The target was a bacterial DUF4258 domain-containing protein.

Target sequence: MPGEATADDVEIIRKRVRQEQFLLSKHATKRMDLRARTLADIRQVILSGEVVREYPDEKPYPEYLFLGYPRGRNDPCYVVVASNDETIIVTVHDYDPEVYEPDHRTRRRTQ

Starting nanobody (VHH), numbered sequentially along the chain: QVQLQESGGGLVQAGGSLRLSCAASGNTGYLFVMGWYRQAPGKEREFVAAITIRGSAKYADSVKGRFTISRDNAKNTVYLQMNSLKPEDTAVYYCASGYGDYWGQGTQVTVSS

This is the structural model for those sequences.
């Protein structure tokens, strides 16, 4: 069964990020360069942001979407994090109004 | 940037064993999770097994206890030991990087009754 271990996973993710014990995927590194995002931005999103989506059935490992505002309310930043015996930053993206409602959290219906 | 090469597929009788290998080359420093997926004719591709760089393994329920995934980080190679094979295991098996969007070309496994 998809577990309700998501709260435990998020706390583990934050603990590791607080201790700077996390890895960046190649895709995430490339996206950070393209979006001018720093490690400090990513850490702030994970540590101070909100989990707005959980993918407990994602294969191979569960993923979590964090939303934060590194440079204020006009700068929404989304960070996808996978959790296993490592904490891996899978990707980073900006707000896309075709994907999210103006609240930055509610996903628009696709197709 | 990363090439994945599978080997070890073939034809085997039910109850038999096969060992698949997947060698990774190129920019392999980002291969934190590697795994195997399979696709039988007329079915969706399904997860089989994955393993982290530290050796933590995860299996689909349908193969747990019969398949074992392992990796040799010095060789950038992941293995799938498949025991007690059943006709239902017949599929093309793909090696995949979990977070690099890299896939091998697949290797056919056919289990005859």
């Amino acid at each position: 069964m998809p577990g309700e271990a998501t709260a435990d996973d998020v706390e583990i993710i934050r603990k590791r990020v607080r201790q700077e014990q996390f890895l960046l995927s190649k895709h995430a590194t490339k996206r950070m360069d393209l979006r001018a995002r720093t490690l400090a931005d990513i850490r702030q999103v994970i540590l101070s942001g909100e989990v707005v989506r959980e993918y407990p059935d994602e294969k191979p490992y569960p993923e979590y979407l964090f939303l934060g505002y590194p440079r204020g309310r006009n700068d929404p930043c989304y960070v996808v994090v996978a959790s296993n015996d490592e904490t891996i930053i899978v990707t980073v993206h900006d707000y896309d109004p075709e994907v999210y409602e103006p609240d930055h959290r509610t996903r628009r219906r696709t197709q | 940037q990363v090439q994945l090469q599978e080997s070890g597929g073939g034809l085997v009788q039910a109850g038999g064993s096969l060992r698949l290998s997947c060698a990774a080359s190129g920019n392999t420093g980002y291969l934190f999770v590697m795994g195997w997926y399979r696709q039988a004719p007329g079915k969706e591709r399904e997860f089989v097994a994955a393993i982290t760089i530290r050796g933590s393994a995860k299996y689909a329920d349908s193969v747990k206890g019969r398949f074992t995934i392992s990796r040799d980080n010095a060789k950038n190679t992941v293995y799938l030991q498949m025991n007690s094979l059943k006709p239902e295991d017949t599929a093309v098996y793909y090696c995949a990087s979990g977070y690099g969007d890299y896939w091998g070309q697949g290797t056919q496994v056919t289990v005859s009754s």

Every structure and every effect on binding described here came from computational prediction, not from measurement.

The first step changed the binder's Tyr99 to Leu in CDR3, where the tyrosine lay against Ala82, Ile88 and Val90 on the target's strands. Predicted affinity fell. The variant could not be placed reliably on the target, so its contacts were unknown, but leucine may have been too short to cover this hydrophobic patch.

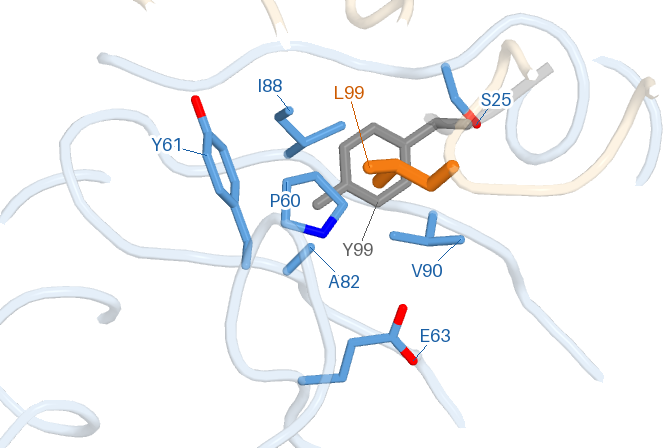
Tyr99 to Leu, with the old side chain gray, the new one orange, and target residues, including Ala82, Ile88 and Val90, blue. Each close-up shows one of several predicted models, with close polar atoms joined by dashes; the description keeps to bonds found in a majority of the models.

Again from the starting design, Tyr99 to Phe removed only the hydroxyl from the ring lying on that patch. This variant came out behind in the prediction. Its binding mode was uncertain, though the result suggested that the hydroxyl mattered in a way the starting contacts did not reveal.

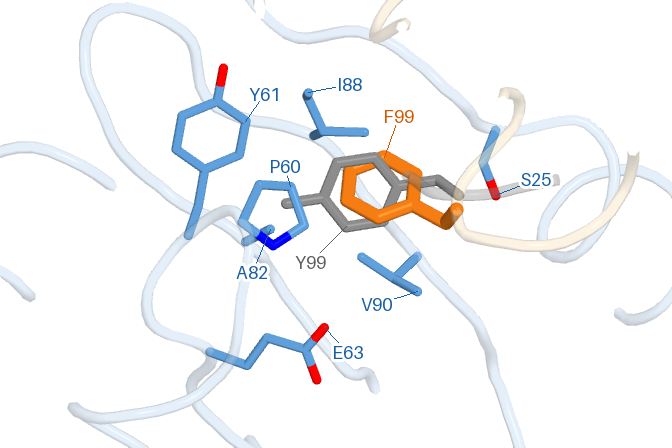
Tyr99 to Phe, shown with target Glu63, Ala82, Ile88 and Val90.

In CDR1, Phe32 to Tyr added a hydroxyl to a ring that rested on the target's Leu23 and Ile88. The mutation was computed to be unfavorable. No dependable arrangement of the complex emerged; one possible reason is the cost of burying a polar group among nonpolar side chains.

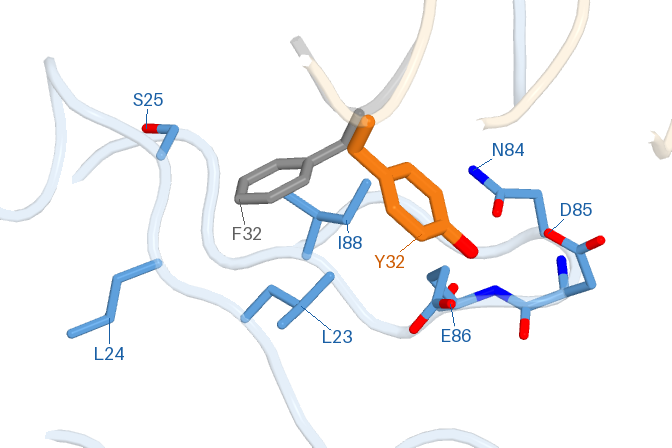
Phe32 to Tyr, overlaid on the earlier design's pose, with target Leu23 and Ile88.

The next step took Ala57 to Leu in CDR2, where the alanine only grazed the target's Tyr61. The result was expected to be a weaker binder. Its position on the target was unresolved, and so marginal an original contact did little to explain the loss.

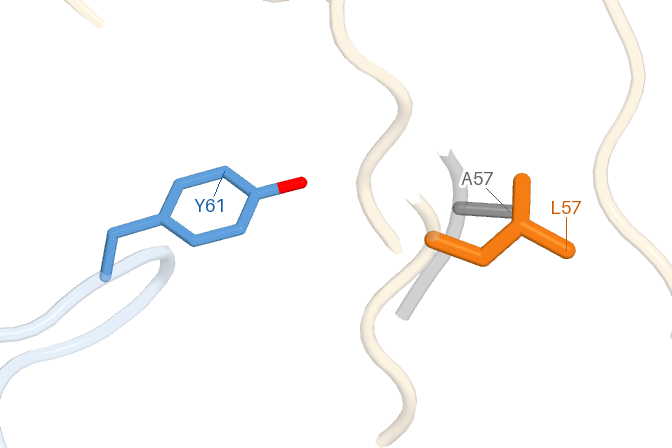
Ala57 to Leu, shown with target Tyr61.

Thr52 to His replaced a CDR2 residue that touched the target's Tyr61 and Asp85 and hydrogen-bonded to the latter. The modelled interface deteriorated, leaving the starting design as the running best. The prediction offered no trustworthy contacts for histidine, whose ring may have needed more room than the site allowed.

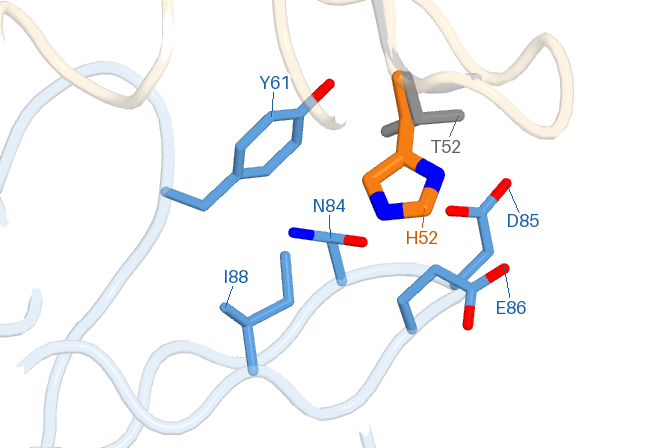
Thr52 to His, overlaid on the earlier design's pose, with target Tyr61 and Asp85.

Thr52 to Ser took a methyl group off that same threonine beside target Tyr61 and Asp85. Predicted affinity rose, and this variant became the running best. Serine kept the hydrogen bond to Asp85 but gave up the contact with Tyr61, which the binder's Tyr99 now touched. The binder's Lys58 also moved away from the like charge of target Lys59 and lost its hydrogen bond to the backbone of target Pro60. The smaller side chain probably let the surfaces settle together differently.

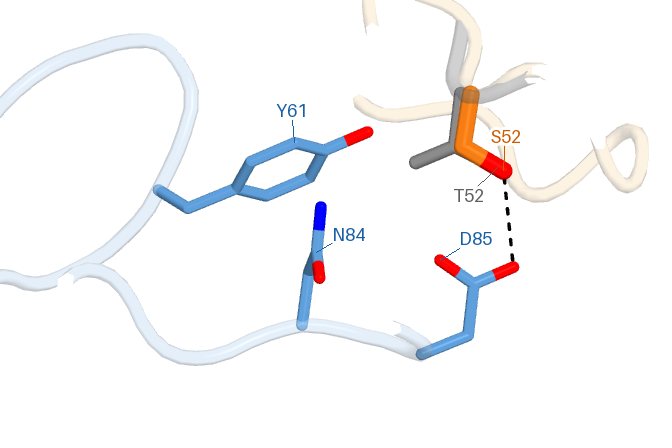
Thr52 to Ser, shown with target Tyr61, Asn84 and Asp85.

On that new background, Ser52 to Arg exchanged the hydroxyl bonded to target Asp85 for a long, positively charged side chain. The variant came out far behind in the prediction. It had no well-defined placement, and as with histidine, crowding seemed likely, outweighing any attraction to the aspartate.

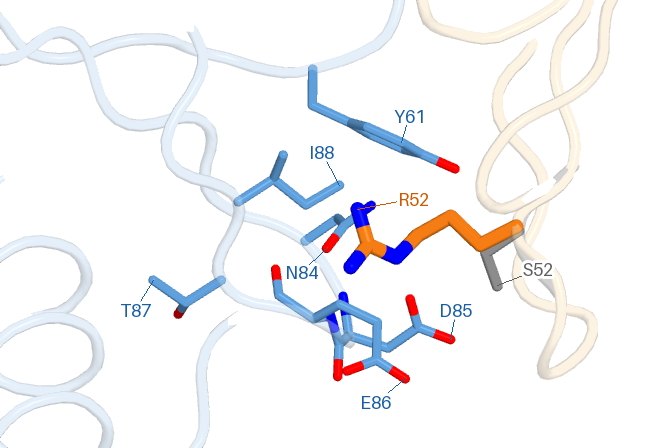
Ser52 to Arg, overlaid on the earlier design's pose, with target Asp85 and Glu86.

Val33 to Leu lengthened a CDR1 side chain that sat against Pro60 and Tyr61 in a target loop. The modelled interface improved greatly, and Leu33 joined Ser52 in the running best. Leucine touched the same residues as valine, while the new contacts appeared in CDR3: Tyr99 hydrogen-bonded to target Glu63, Asp101 met target Ser25, and Tyr102 met target Lys26. A fuller fit against the loop may have seated the rest of the binder better.

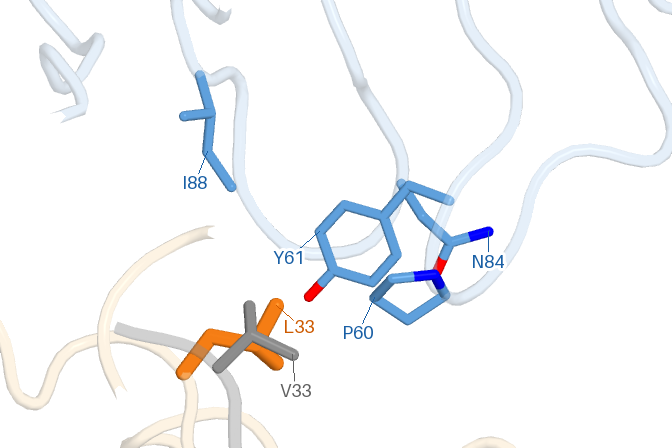
Val33 to Leu, shown with target Pro60 and Tyr61.

The following step changed the binder's Tyr99 to Val. By now the tyrosine contacted the target's Pro60, Tyr61, Ala82, Ile88 and Val90, and formed hydrogen bonds with Glu63 and the Tyr61 backbone. Predicted affinity fell sharply. Valine reached only Ile88 and Val90, and was apparently too small and nonpolar to do tyrosine's work. Elsewhere, the binder's Tyr30 gained a contact with target Ser25, while its Tyr102 lost a hydrogen bond to target Lys26.

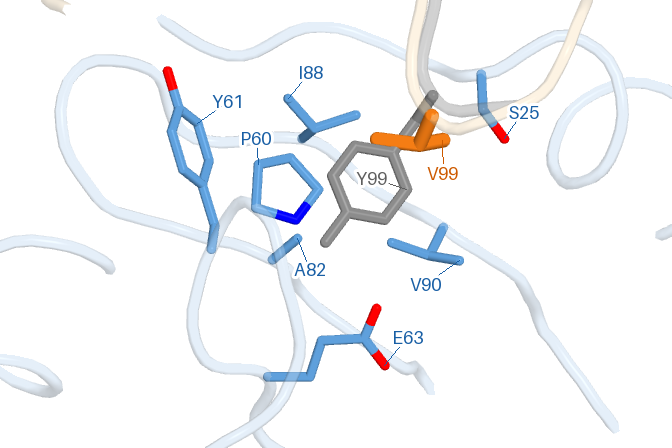
Tyr99 to Val, shown with target Pro60, Tyr61, Glu63, Ile88 and Val90.

Ser56 to Asn altered a CDR2 residue that leaned on the target's Asp85. Predicted affinity was essentially unchanged, so the running best kept serine. Asparagine preserved the contact and added a hydrogen bond to Asp85. Such a bond can yield little when it merely replaces bonds to water, as may have happened here.

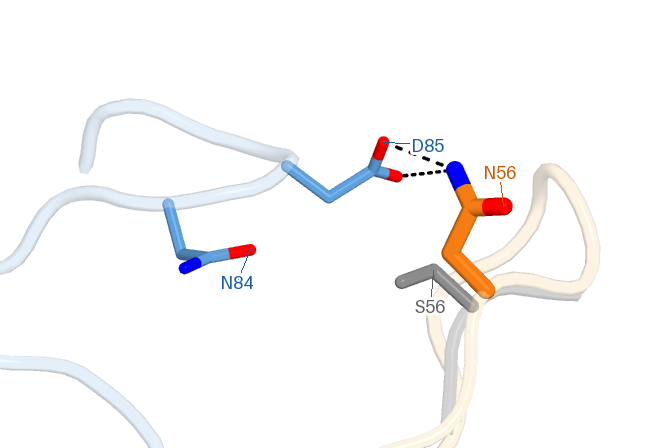
Ser56 to Asn, shown with target Asn84 and Asp85.

In CDR3, Tyr102 to Gln replaced a residue that lay along Lys26, in a target helix, and hydrogen-bonded to it. The mutation was computed to be strongly unfavorable. The complex was too uncertain for its contacts to be read, but glutamine plausibly lacked the broad face that a ring offers to lysine's carbon chain.

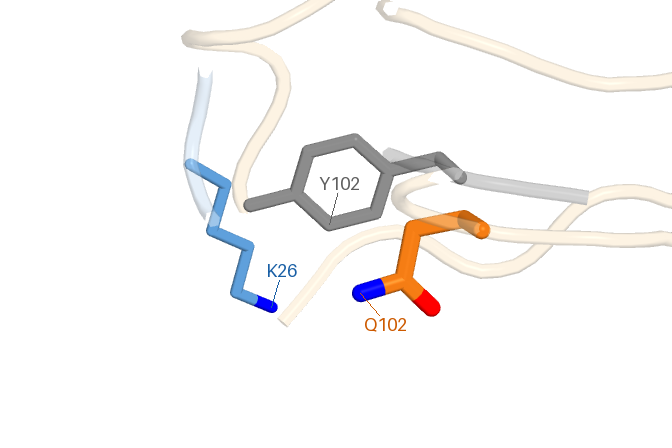
Tyr102 to Gln, shown with target Lys26.

Ser52 to Lys put a flexible, positive side chain where the binder's serine touched and hydrogen-bonded to target Asp85. This design was expected to be a much weaker binder. No reliable binding mode was found. Together with histidine and arginine, the result pointed to limited space at this position.

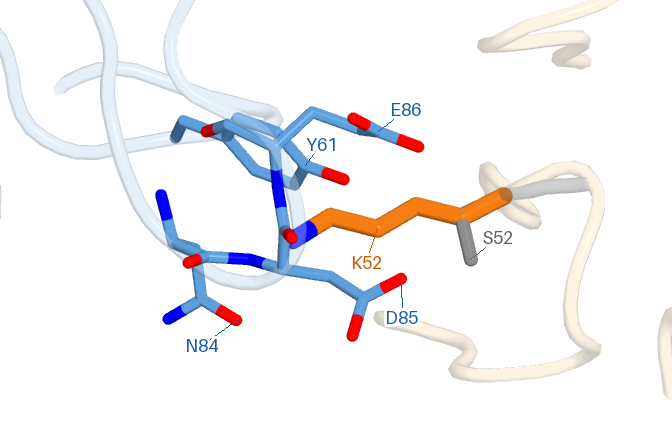
Ser52 to Lys, overlaid on the earlier design's pose, with target Tyr61, Asp85 and Glu86.

Tyr99 to Phe was then tried with Ser52 and Leu33 in place, where the binder's tyrosine both covered the hydrophobic patch and bonded to the target's Glu63 and Tyr61 backbone. The variant came out behind the running best in the prediction. Phenylalanine retained all the ring's packing partners but lost the hydrogen bonds, which suggested that the hydroxyl made a contribution of its own.

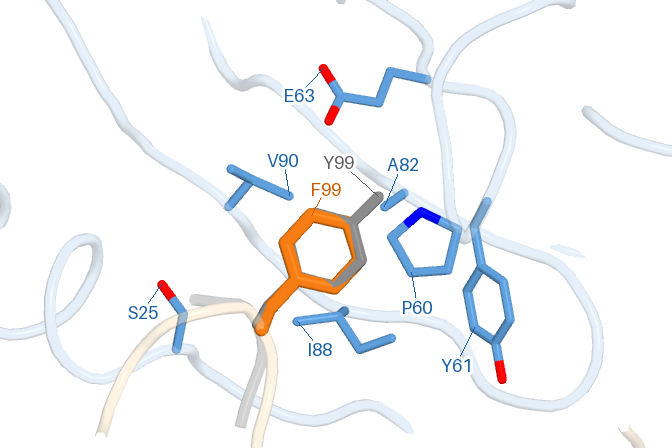
Tyr99 to Phe, shown with target Pro60, Tyr61, Glu63, Ala82, Ile88 and Val90.

Tyr30 to Gln changed a CDR1 residue that rested against the target's Lys26. The modelled interface deteriorated markedly. Glutamine only brushed target Leu24 and Lys26, and the binder's Tyr102 lost its hydrogen bond to that lysine. The ring at position 30 probably supplied packing that the slimmer, more flexible amide could not.

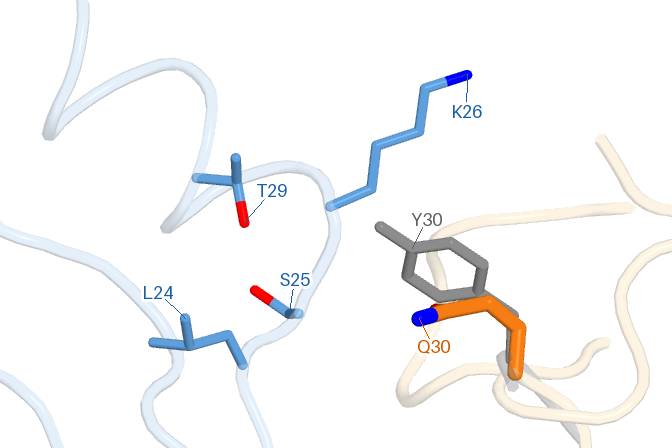
Tyr30 to Gln, shown with target Leu24, Ser25 and Lys26.

Ser56 to His returned to the CDR2 serine in contact with target Asp85. The variant came out about level in the prediction and was not carried forward. Like asparagine, histidine kept the contact and added a hydrogen bond to Asp85, so this position seemed tolerant but had little to gain from that bond.

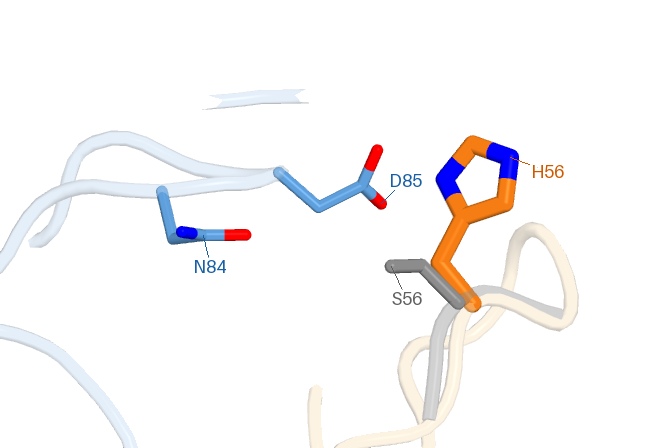
Ser56 to His, shown with target Asn84 and Asp85.

Lys58 to Val replaced a charged CDR2 residue that made only glancing contact with the target's Pro60, Tyr61 and Asn84. The mutation was computed to be favorable and entered the running best. Valine nestled against Pro60 and Tyr61, whose rings probably suited a compact hydrophobic neighbor. Elsewhere, the binder's Arg54 no longer lay near the like charge of target Arg16, which may also have helped. That binder arginine gave up its packing against target Asp85, and the binder's Tyr102 lost its hydrogen bond to target Lys26.

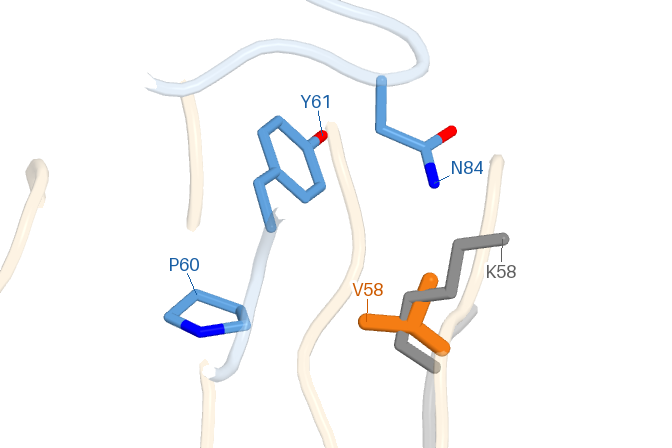
Lys58 to Val, shown with target Pro60, Tyr61 and Asn84.

The best design overall combined Val33 to Leu, Thr52 to Ser and Lys58 to Val. Its interface was modelled with confidence, and it was expected to be a much stronger binder than the starting nanobody.

Final sequence: QVQLQESGGGLVQAGGSLRLSCAASGNTGYLFLMGWYRQAPGKEREFVAAISIRGSAVYADSVKGRFTISRDNAKNTVYLQMNSLKPEDTAVYYCASGYGDYWGQGTQVTVSS

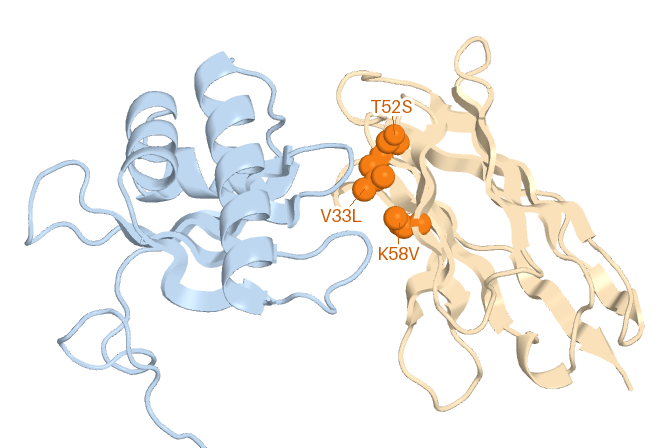
The whole final complex, with the target pale blue, the binder pale orange, and the side chains of Leu33, Ser52 and Val58 as orange spheres.

Against this target, the predictions favored a binder with tyrosine at position 99, its ring covering target Ala82, Ile88 and Val90 and its hydroxyl reaching target Glu63 and the Tyr61 backbone. They also favored hydrophobic side chains around the target's Pro60 and Tyr61 loop, supplied by the binder's Leu33 and Val58 alongside its Phe47 and Ala50, which were never varied. The binder's Phe32 suited target Leu23 and Ile88, and its Tyr30 and Tyr102 suited target Lys26, apparently more through ring packing than hydrogen bonding.

At the target's acidic loop, the preference was for a small hydrogen-bond donor, serine, at binder position 52. The binder's Arg54, also never varied, formed salt bridges with target Asp85 and Glu86, while binder position 56 accepted serine, asparagine or histidine about equally. In the binder, the predictions argued against bulky residues at 52, even positively charged ones, as well as leucine at 57, an added hydroxyl at 32, glutamine at 30 or 102, and purely nonpolar replacements for Tyr99.